# Minibinder design against a bacterial PEP-utilising enzyme mobile domain-containing protein

Target sequence: MGVAGSPGTVKGTARVILDPTDPYALEPGDILVAPLTDPSWTPLFLTAGAVVVDVGGQRSHAVIVSRELGLPCVISVTDGTKRITDGSEIEVNGSTGEVRIL

Starting binder: SSLREEVEELMLREEIFFLREMRREIKRYRKRAKSEEEFRYLYSLALRNFVEFQDYIREEMEEYLKENQ

Predicted complex (target, then binder):
């Protein structure tokens, strides 16, 4: 469904976040599903168990931060914020770029 | 790259360092907490500390840029 950004596999609750204004939007271990990330999204990385973004490259904020923190990350999930239901259980494989709805 | 871009990159490095330390602390809280309630309390303190740190360094960055641009 996407492109590998940062290795690892995790299952968790998807939280579809369209803007980063609430740093408390995630519960510990929730999977951040966003259109993209930039420095204003950084507090959400404290909580996230994995990161899934609609757009991004290997040098994007989402990939850089995820790799530094050891978080699984999948990028280029076209329309992921529209296709993944907020609150659904998903599996993120940052090694293969696969995102699976459970 | 502009001065702003260079300062923003430095700030991101500082944020990543602090994030890594706070995530490490949260893992220790999970192991040491006597209950889910205690863990969530300790977790909320860590999150508040990060948000306060981030607000502080962003404020410092903006002041620096104002004085040096």
């Amino acid at each position: 469904m996407g492109v590998a950004g940062s290795p690892g596999t995790v299952k968790g609750t998807a939280r579809v976040i369209l803007d980063p204004t609430d740093p408390y939007a995630l519960e510990p271990g929730d999977i951040l599903v966003a259109p993209l990330t930039d420095p204003s999204w950084t507090p959400l990385f404290l909580t996230a168990g994995a990161v899934v973004v609609d757009v991004g490259g290997q040098r994007s904020h989402a990939v850089i931060v995820s790799r530094e923190l050891g978080l699984p990350c999948v990028i280029s999930v076209t329309d992921g914020t529209k296709r993944i239901t907020d609150g659904s259980e998903i599996e993120v494989n940052g090694s293969t770029g696969e995102v699976r709805i459970l | 790259s502009s001065l702003r871009e260079e300062v923003e990159e430095l700030m991101l490095r500082e944020e990543i360092f602090f994030l890594r330390e706070m995530r490490r602390e949260i893992k220790r809280y999970r192991k040491r907490a006597k209950s889910e309630e205690e863990f969530r309390y300790l977790y909320s303190l860590a999150l508040r500390n990060f948000v306060e740190f981030q607000d502080y360094i962003r404020e410092e960055m903006e002041e620096y840029l104002k004085e040096n641009q």

Every structure and binding outcome here comes from prediction, with nothing measured in the lab.

## 1. L19K

L19, on the binder's first helix, rests against target T42, F45, L46 and L69. With lysine there, the design is predicted to bind much more weakly, and the starting sequence remains the reference.

The variant cannot be placed on the target with any certainty. A long, charged side chain is probably hard to accommodate on this largely nonpolar patch, where no nearby acidic partner is evident.

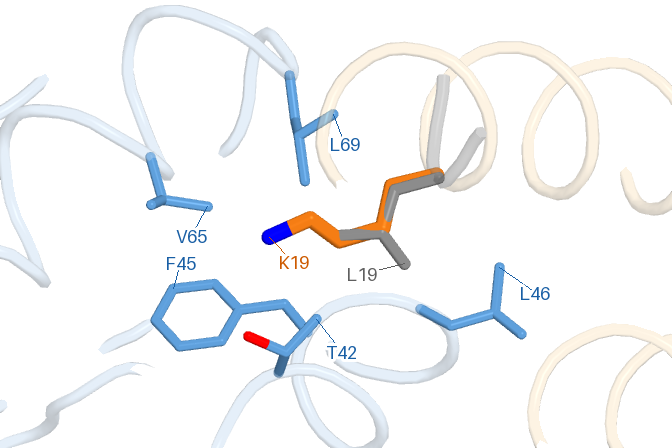
L19K beside target T42, F45, L46, V65 and L69, with the old side chain in gray, the new one in orange and target residues in blue. In every panel, a dashed line is a polar contact in that particular model; a bond that most other predictions lack is treated as absent in the text.

## 2. L47I

On the binder's second helix, L47 touches target P23, Y24 and L46. The isoleucine variant is expected to be a much stronger binder and becomes the reference.

I47 has the same partners, while binder Y43 leaves target T47 and hydrogen bonds to target E27. Isoleucine branches closer to the backbone than leucine and may fit better against the proline and tyrosine rings, though the contacts alone do not explain so large a gain.

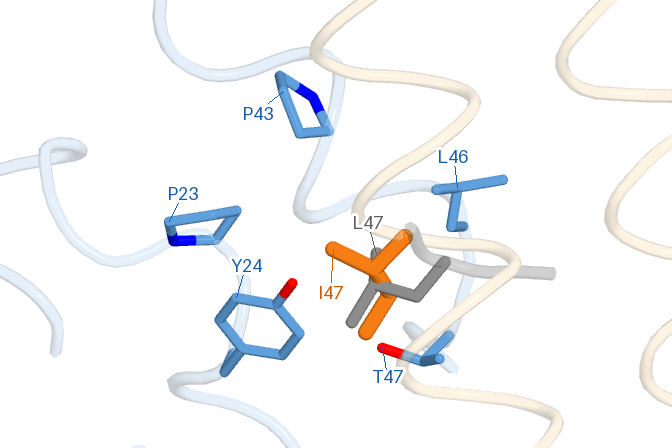
L47I with target P23, Y24, P43, L46 and T47.

## 3. R40K

Binder R40, on the second helix, has no lasting contact with the target in the current reference. Predicted binding is about the same with lysine, so the swap is not kept.

K40 forms a salt bridge with target E27 and lies against target P28. Meanwhile, binder Y43 trades its bond to E27 for contact with target T47, binder R58 loses a hydrogen bond to the target backbone, and binder L19 slips off target F45. These gains and losses may cancel.

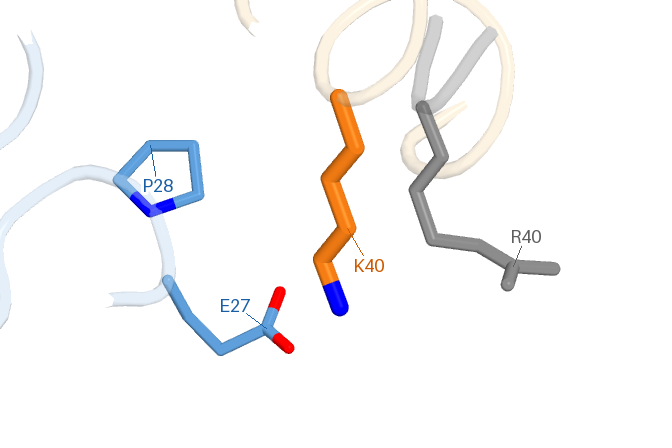
R40K near target E27 and P28.

## 4. I16T

I16 on the binder's first helix lies against target V65 and E68. Threonine gives what is expected to be a weaker binder, and I16 stays.

T16 still reaches E68 but no longer V65, and binder R20 loses its hydrogen bond to the E68 backbone. New contacts nearby, binder L12 with target H61 and R20 with target L69, do not compensate. The smaller, more polar side chain probably covers the valine less well.

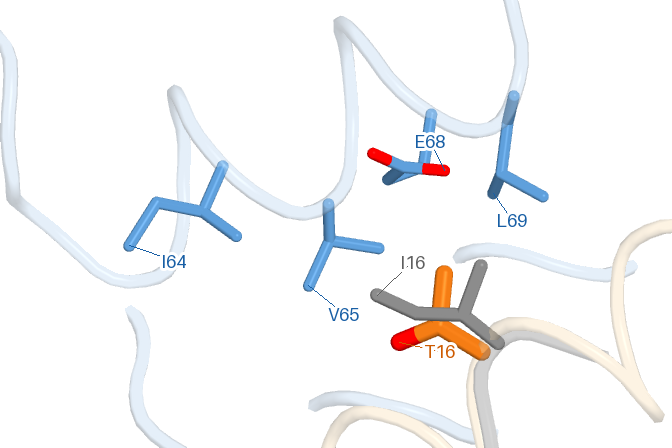
I16T facing target I64, V65, E68 and L69.

## 5. R58L

Toward the end of the binder's second helix, R58 donates a hydrogen bond to the backbone of target P39. The leucine variant is predicted to bind more weakly and is dropped.

L58 finds no consistent partner, and binder Y43 shifts its hydrogen bond from target E27 to the backbone of target L26. Leucine is shorter than arginine and has no side-chain donor, which likely leaves this edge of the interface less well held.

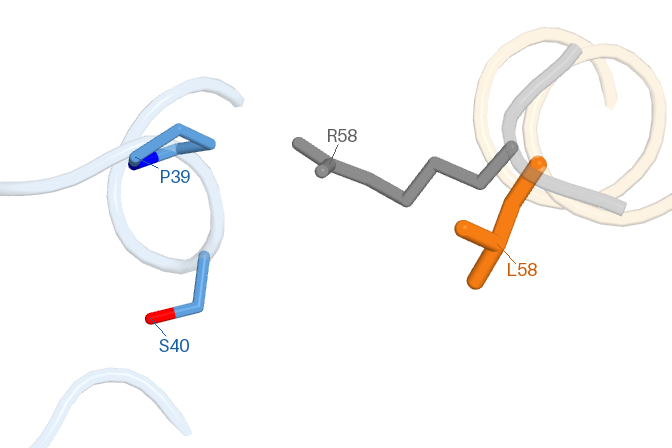
R58L alongside target P39 and S40.

## 6. F50Y

Binder F50, midway along the second helix, covers target T42, P43 and L46. With tyrosine, the design is predicted to bind more tightly, and L47I/F50Y is the new reference.

Y50 keeps those contacts, and binder Y43 loses its bond to target E27. The added hydroxyl makes no identified hydrogen bond to the target, so the contacts leave the gain unexplained. A polar tip may simply suit a ring that is partly exposed to water.

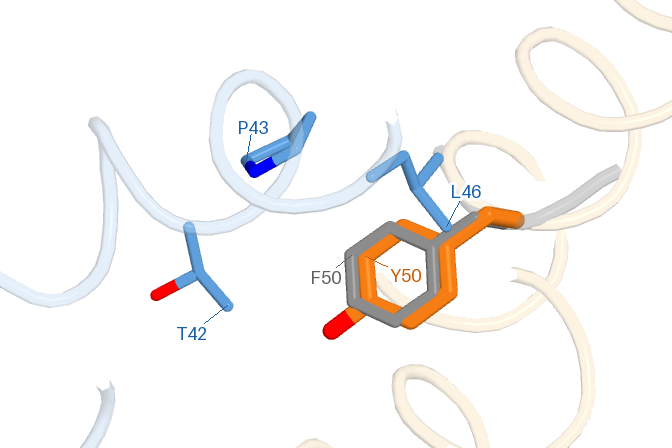
F50Y against target T42, P43 and L46.

## 7. R23I

R23 on the binder's first helix hydrogen bonds to the backbone of target F45, L46 and A48, and lies along target L46, L69 and L71. The isoleucine variant is expected to be a far weaker binder, so the arginine is retained.

The prediction no longer settles on a reliable binding arrangement. Arginine appears to do two jobs here: its carbon chain meets the leucines, and its charged tip satisfies backbone carbonyls at the end of a target helix. Isoleucine supplies nonpolar surface but has neither the reach nor the donors.

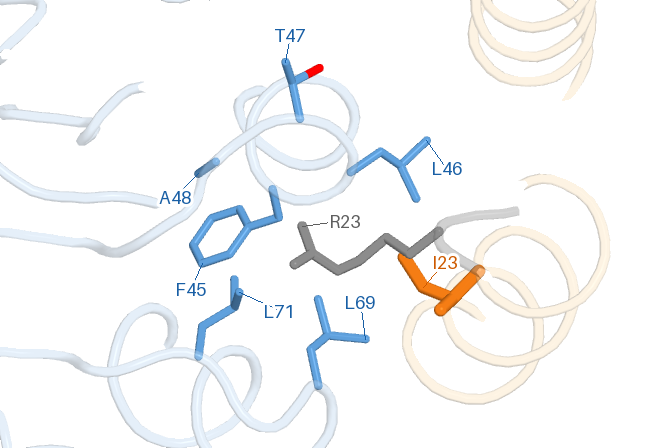
R23I among target F45, L46, T47, A48, L69 and L71.

## 8. L19A

Binder L19 again contacts target T42, F45, L46 and L69 in the reference. Alanine is predicted to make binding much tighter, and L19A/L47I/F50Y takes over as the reference.

A19 touches only L69. On the second helix, binder S44 gains contact with target Y24, while binder I47 leaves target L46, binder Q54 leaves target P43, and binder R58 loses its bond to the target P39 backbone. Changes this widespread suggest that the binder settles differently once the leucine is gone. Position 19 may be too tight for a long side chain, which would also fit the lysine result.

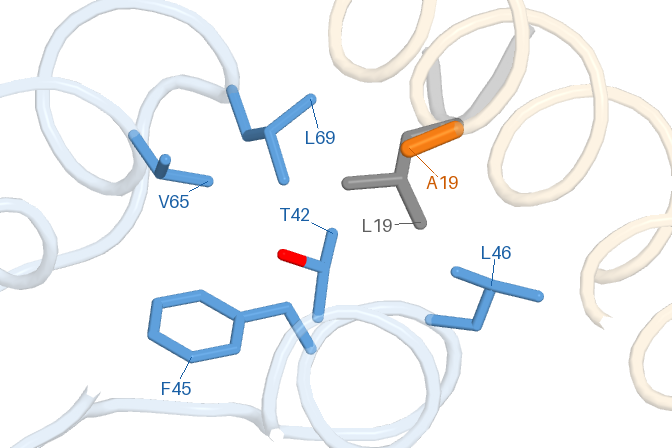
L19A with target T42, F45, L46, V65 and L69.

## 9. S44N

S44 on the binder's second helix now sits against target Y24. The asparagine variant is expected to be a weaker binder and is not carried forward.

N44 keeps that contact, and binder Y43 gains a hydrogen bond to the backbone of target L26. Since no contact is lost, the cause is unclear. The larger amide may crowd the tyrosine, and asparagine is generally a poor helix former.

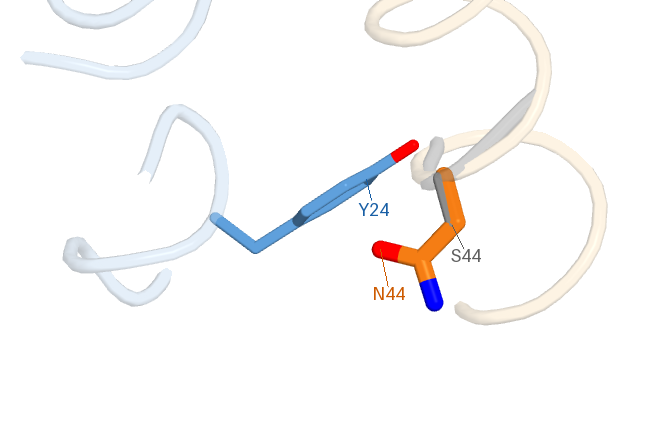
S44N next to target Y24.

## 10. R40K

In the present reference, binder R40 forms a salt bridge with target E27. Lysine again leaves predicted binding essentially unchanged, and R40 stays.

This time K40 has no persistent target contact. Step 3 gained a bridge to E27 and this step loses one, both to little effect, suggesting that the pairing contributes little. Exposed salt bridges often compete poorly with water.

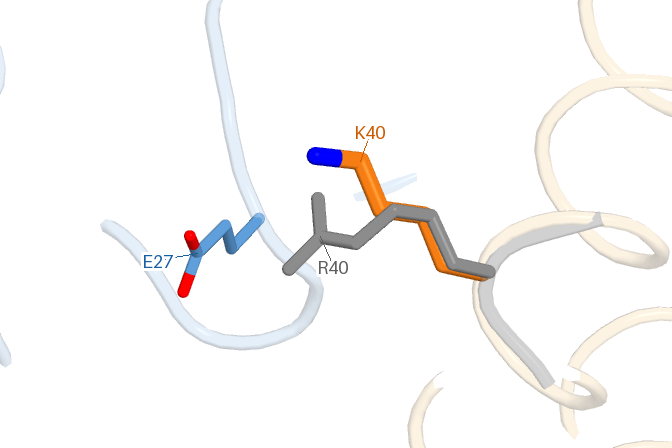
R40K near target E27.

## 11. M22K

M22 on the binder's first helix touches target L46. The lysine variant is predicted to bind about as tightly as the reference, which is left as it is.

K22 also contacts L46. Its carbon chain can probably stand in for methionine while the charged end points toward solvent, an escape that position 19 may not offer.

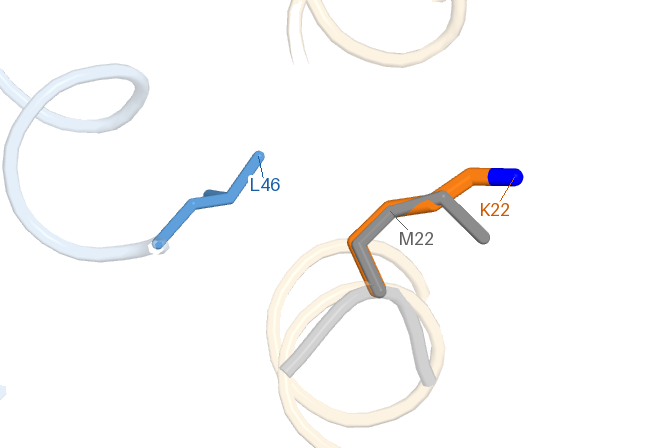
M22K beside target L46.

## 12. V51I

Binder V51, on the second helix, meets target P23 and P43. Isoleucine makes no appreciable difference to predicted binding, and valine is kept.

I51 touches the same prolines, while binder R58 loses contact with target P39. The site seems to have room for the extra carbon without offering it anything useful to cover.

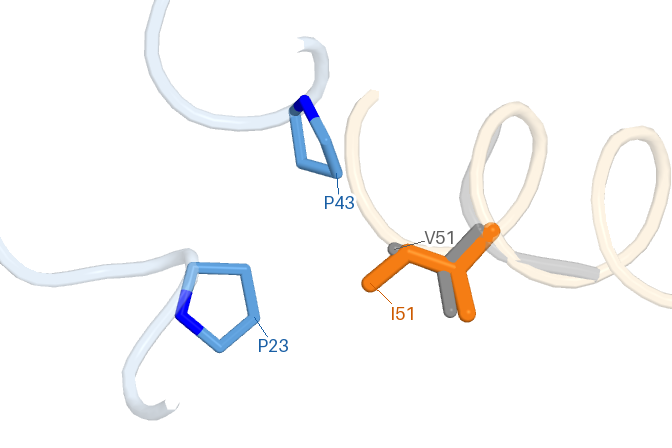
V51I with target P23 and P43.

## 13. R48Q

R48 on the binder's second helix only grazes target Y24. With glutamine, the design is expected to be a comparable binder, so the reference does not change.

Q48 is just as marginal a neighbour of Y24. This position probably faces mostly solvent, where either polar side chain serves and the positive charge matters little.

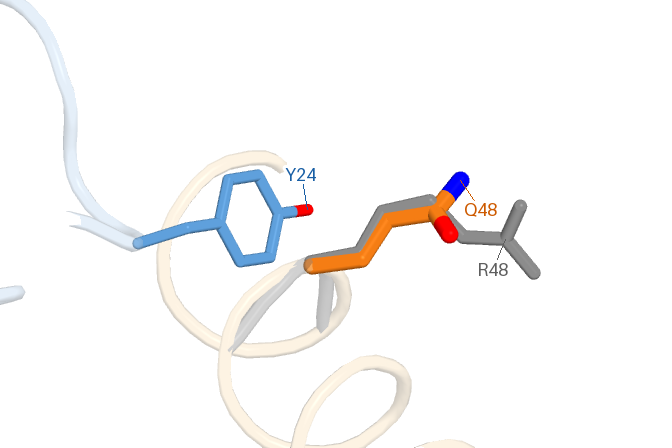
R48Q near target Y24.

## 14. A46V

Binder A46, on the second helix, makes only glancing contact with target L46. The valine variant is predicted to bind far more weakly and is discarded.

V46 hardly reaches the target either. Elsewhere, binder Y43 bonds to the backbone of target L26, the backbone of binder S44 bonds to target Y24, and binder R58 leaves target P39. These shifts do not readily explain the loss. Valine's branched side chain may strain the helix or disturb how the binder's helices fit together.

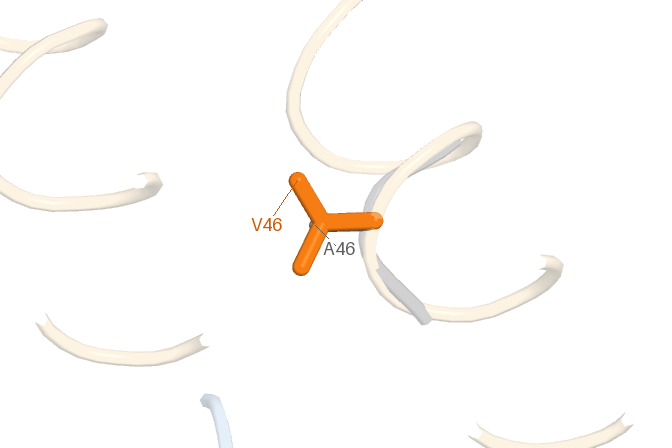
A46V, with no target residue near enough to be drawn.

## 15. R20H

R20 on the binder's first helix forms a salt bridge with target E68 and hydrogen bonds to its backbone. Predicted binding holds roughly level with histidine, and the swap is not adopted.

H20 only brushes target E68 and L69. Both polar interactions disappear at little cost, so this charged pair, like the one at position 40, appears dispensable.

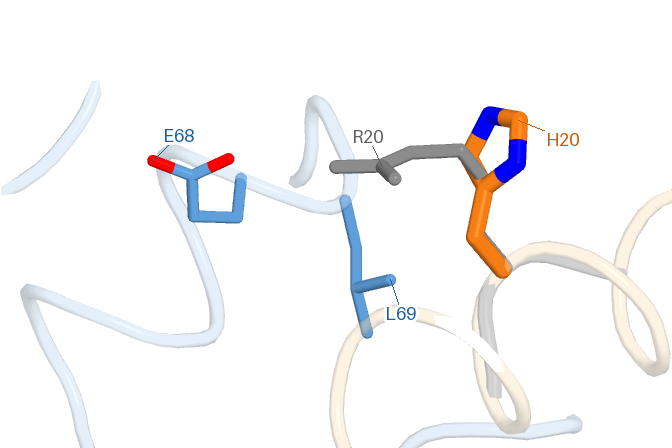
R20H facing target E68 and L69.

## 16. I47L

Binder I47 rests on target P23 and Y24 in the reference. Restoring the original leucine is expected to give a much weaker binder, so isoleucine remains.

L47 keeps Y24 and picks up target L46 but loses P23, and binder R58 loses target P39. Together with step 2, this shows the preference for isoleucine in two different backgrounds. The side chains are isomers, so shape is the likely reason.

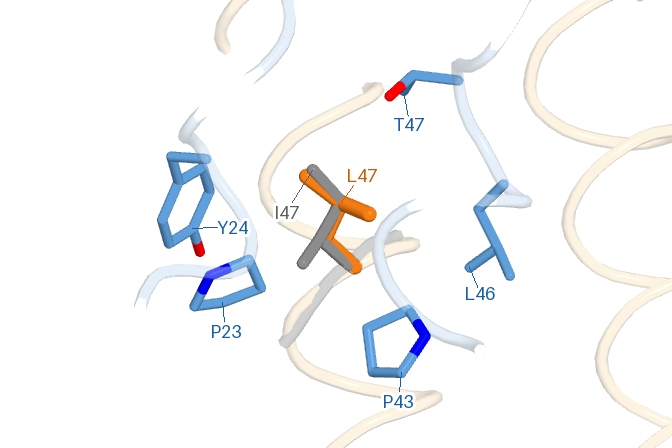
I47L with target P23, Y24, P43, L46 and T47.

## 17. F39L

F39, near the start of the binder's second helix, lies against target P28. With leucine, the design is predicted to bind much more weakly, and F39 is retained.

L39 makes no stable contact with the target. Aromatic rings stack well on proline, and the shorter leucine probably cannot reach this loop to hold that end of the interface.

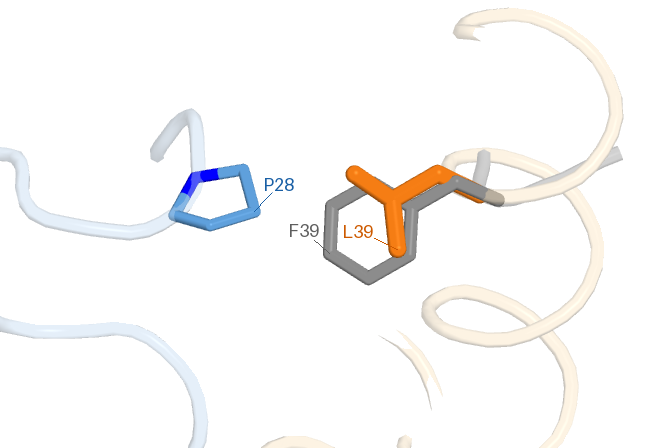
F39L beside target P28.

## 18. A19F

Binder A19 touches only target L69. The phenylalanine variant is expected to be a far weaker binder, and alanine stays.

No dependable bound arrangement emerges. Lysine, leucine and phenylalanine all fare much worse than alanine here despite their different chemistry, which points to limited room. The ring likely holds the binder's first helix away from the target.

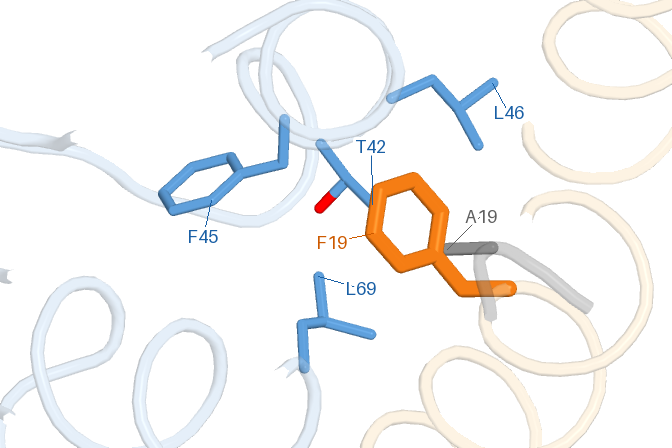
A19F with target T42, F45, L46 and L69.

## Final design

The best design is L19A/L47I/F50Y. It has a confidently modelled interface and is predicted to bind much more tightly than the starting binder.

Final sequence: SSLREEVEELMLREEIFFAREMRREIKRYRKRAKSEEEFRYLYSLAIRNYVEFQDYIREEMEEYLKENQ

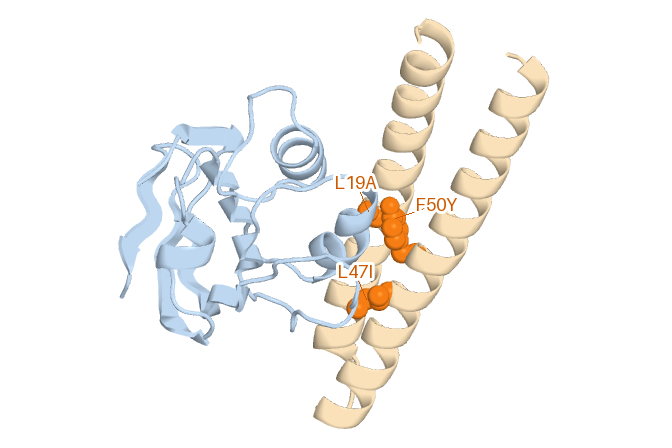
The whole final complex, with the target in pale blue, the binder in pale orange and the side chains that differ from the start as orange spheres.

## What the target wants

On the binder's first helix, the predictions favor arginine at 23 to reach the backbone of target F45, L46 and A48, a small alanine at 19 next to target L69, and a hydrophobic isoleucine at 16 over target V65.

On the second helix, they favor nonpolar surfaces matched to the target's rings: phenylalanine at 39 against target P28, isoleucine at 47 against target P23 and Y24, and tyrosine at 50 over target T42, P43 and L46. Small residues are preferred at binder positions 44 and 46, and arginine does better than leucine at 58, near target P39.

Binder positions 20, 22, 40, 48 and 51 tolerate the swaps tried, and the salt bridges to target E27 and E68 seem to add little. The predictions argue most strongly against bulk at binder position 19, valine at 46, leucine at 39 or 47, and giving up the backbone hydrogen bonds made by R23.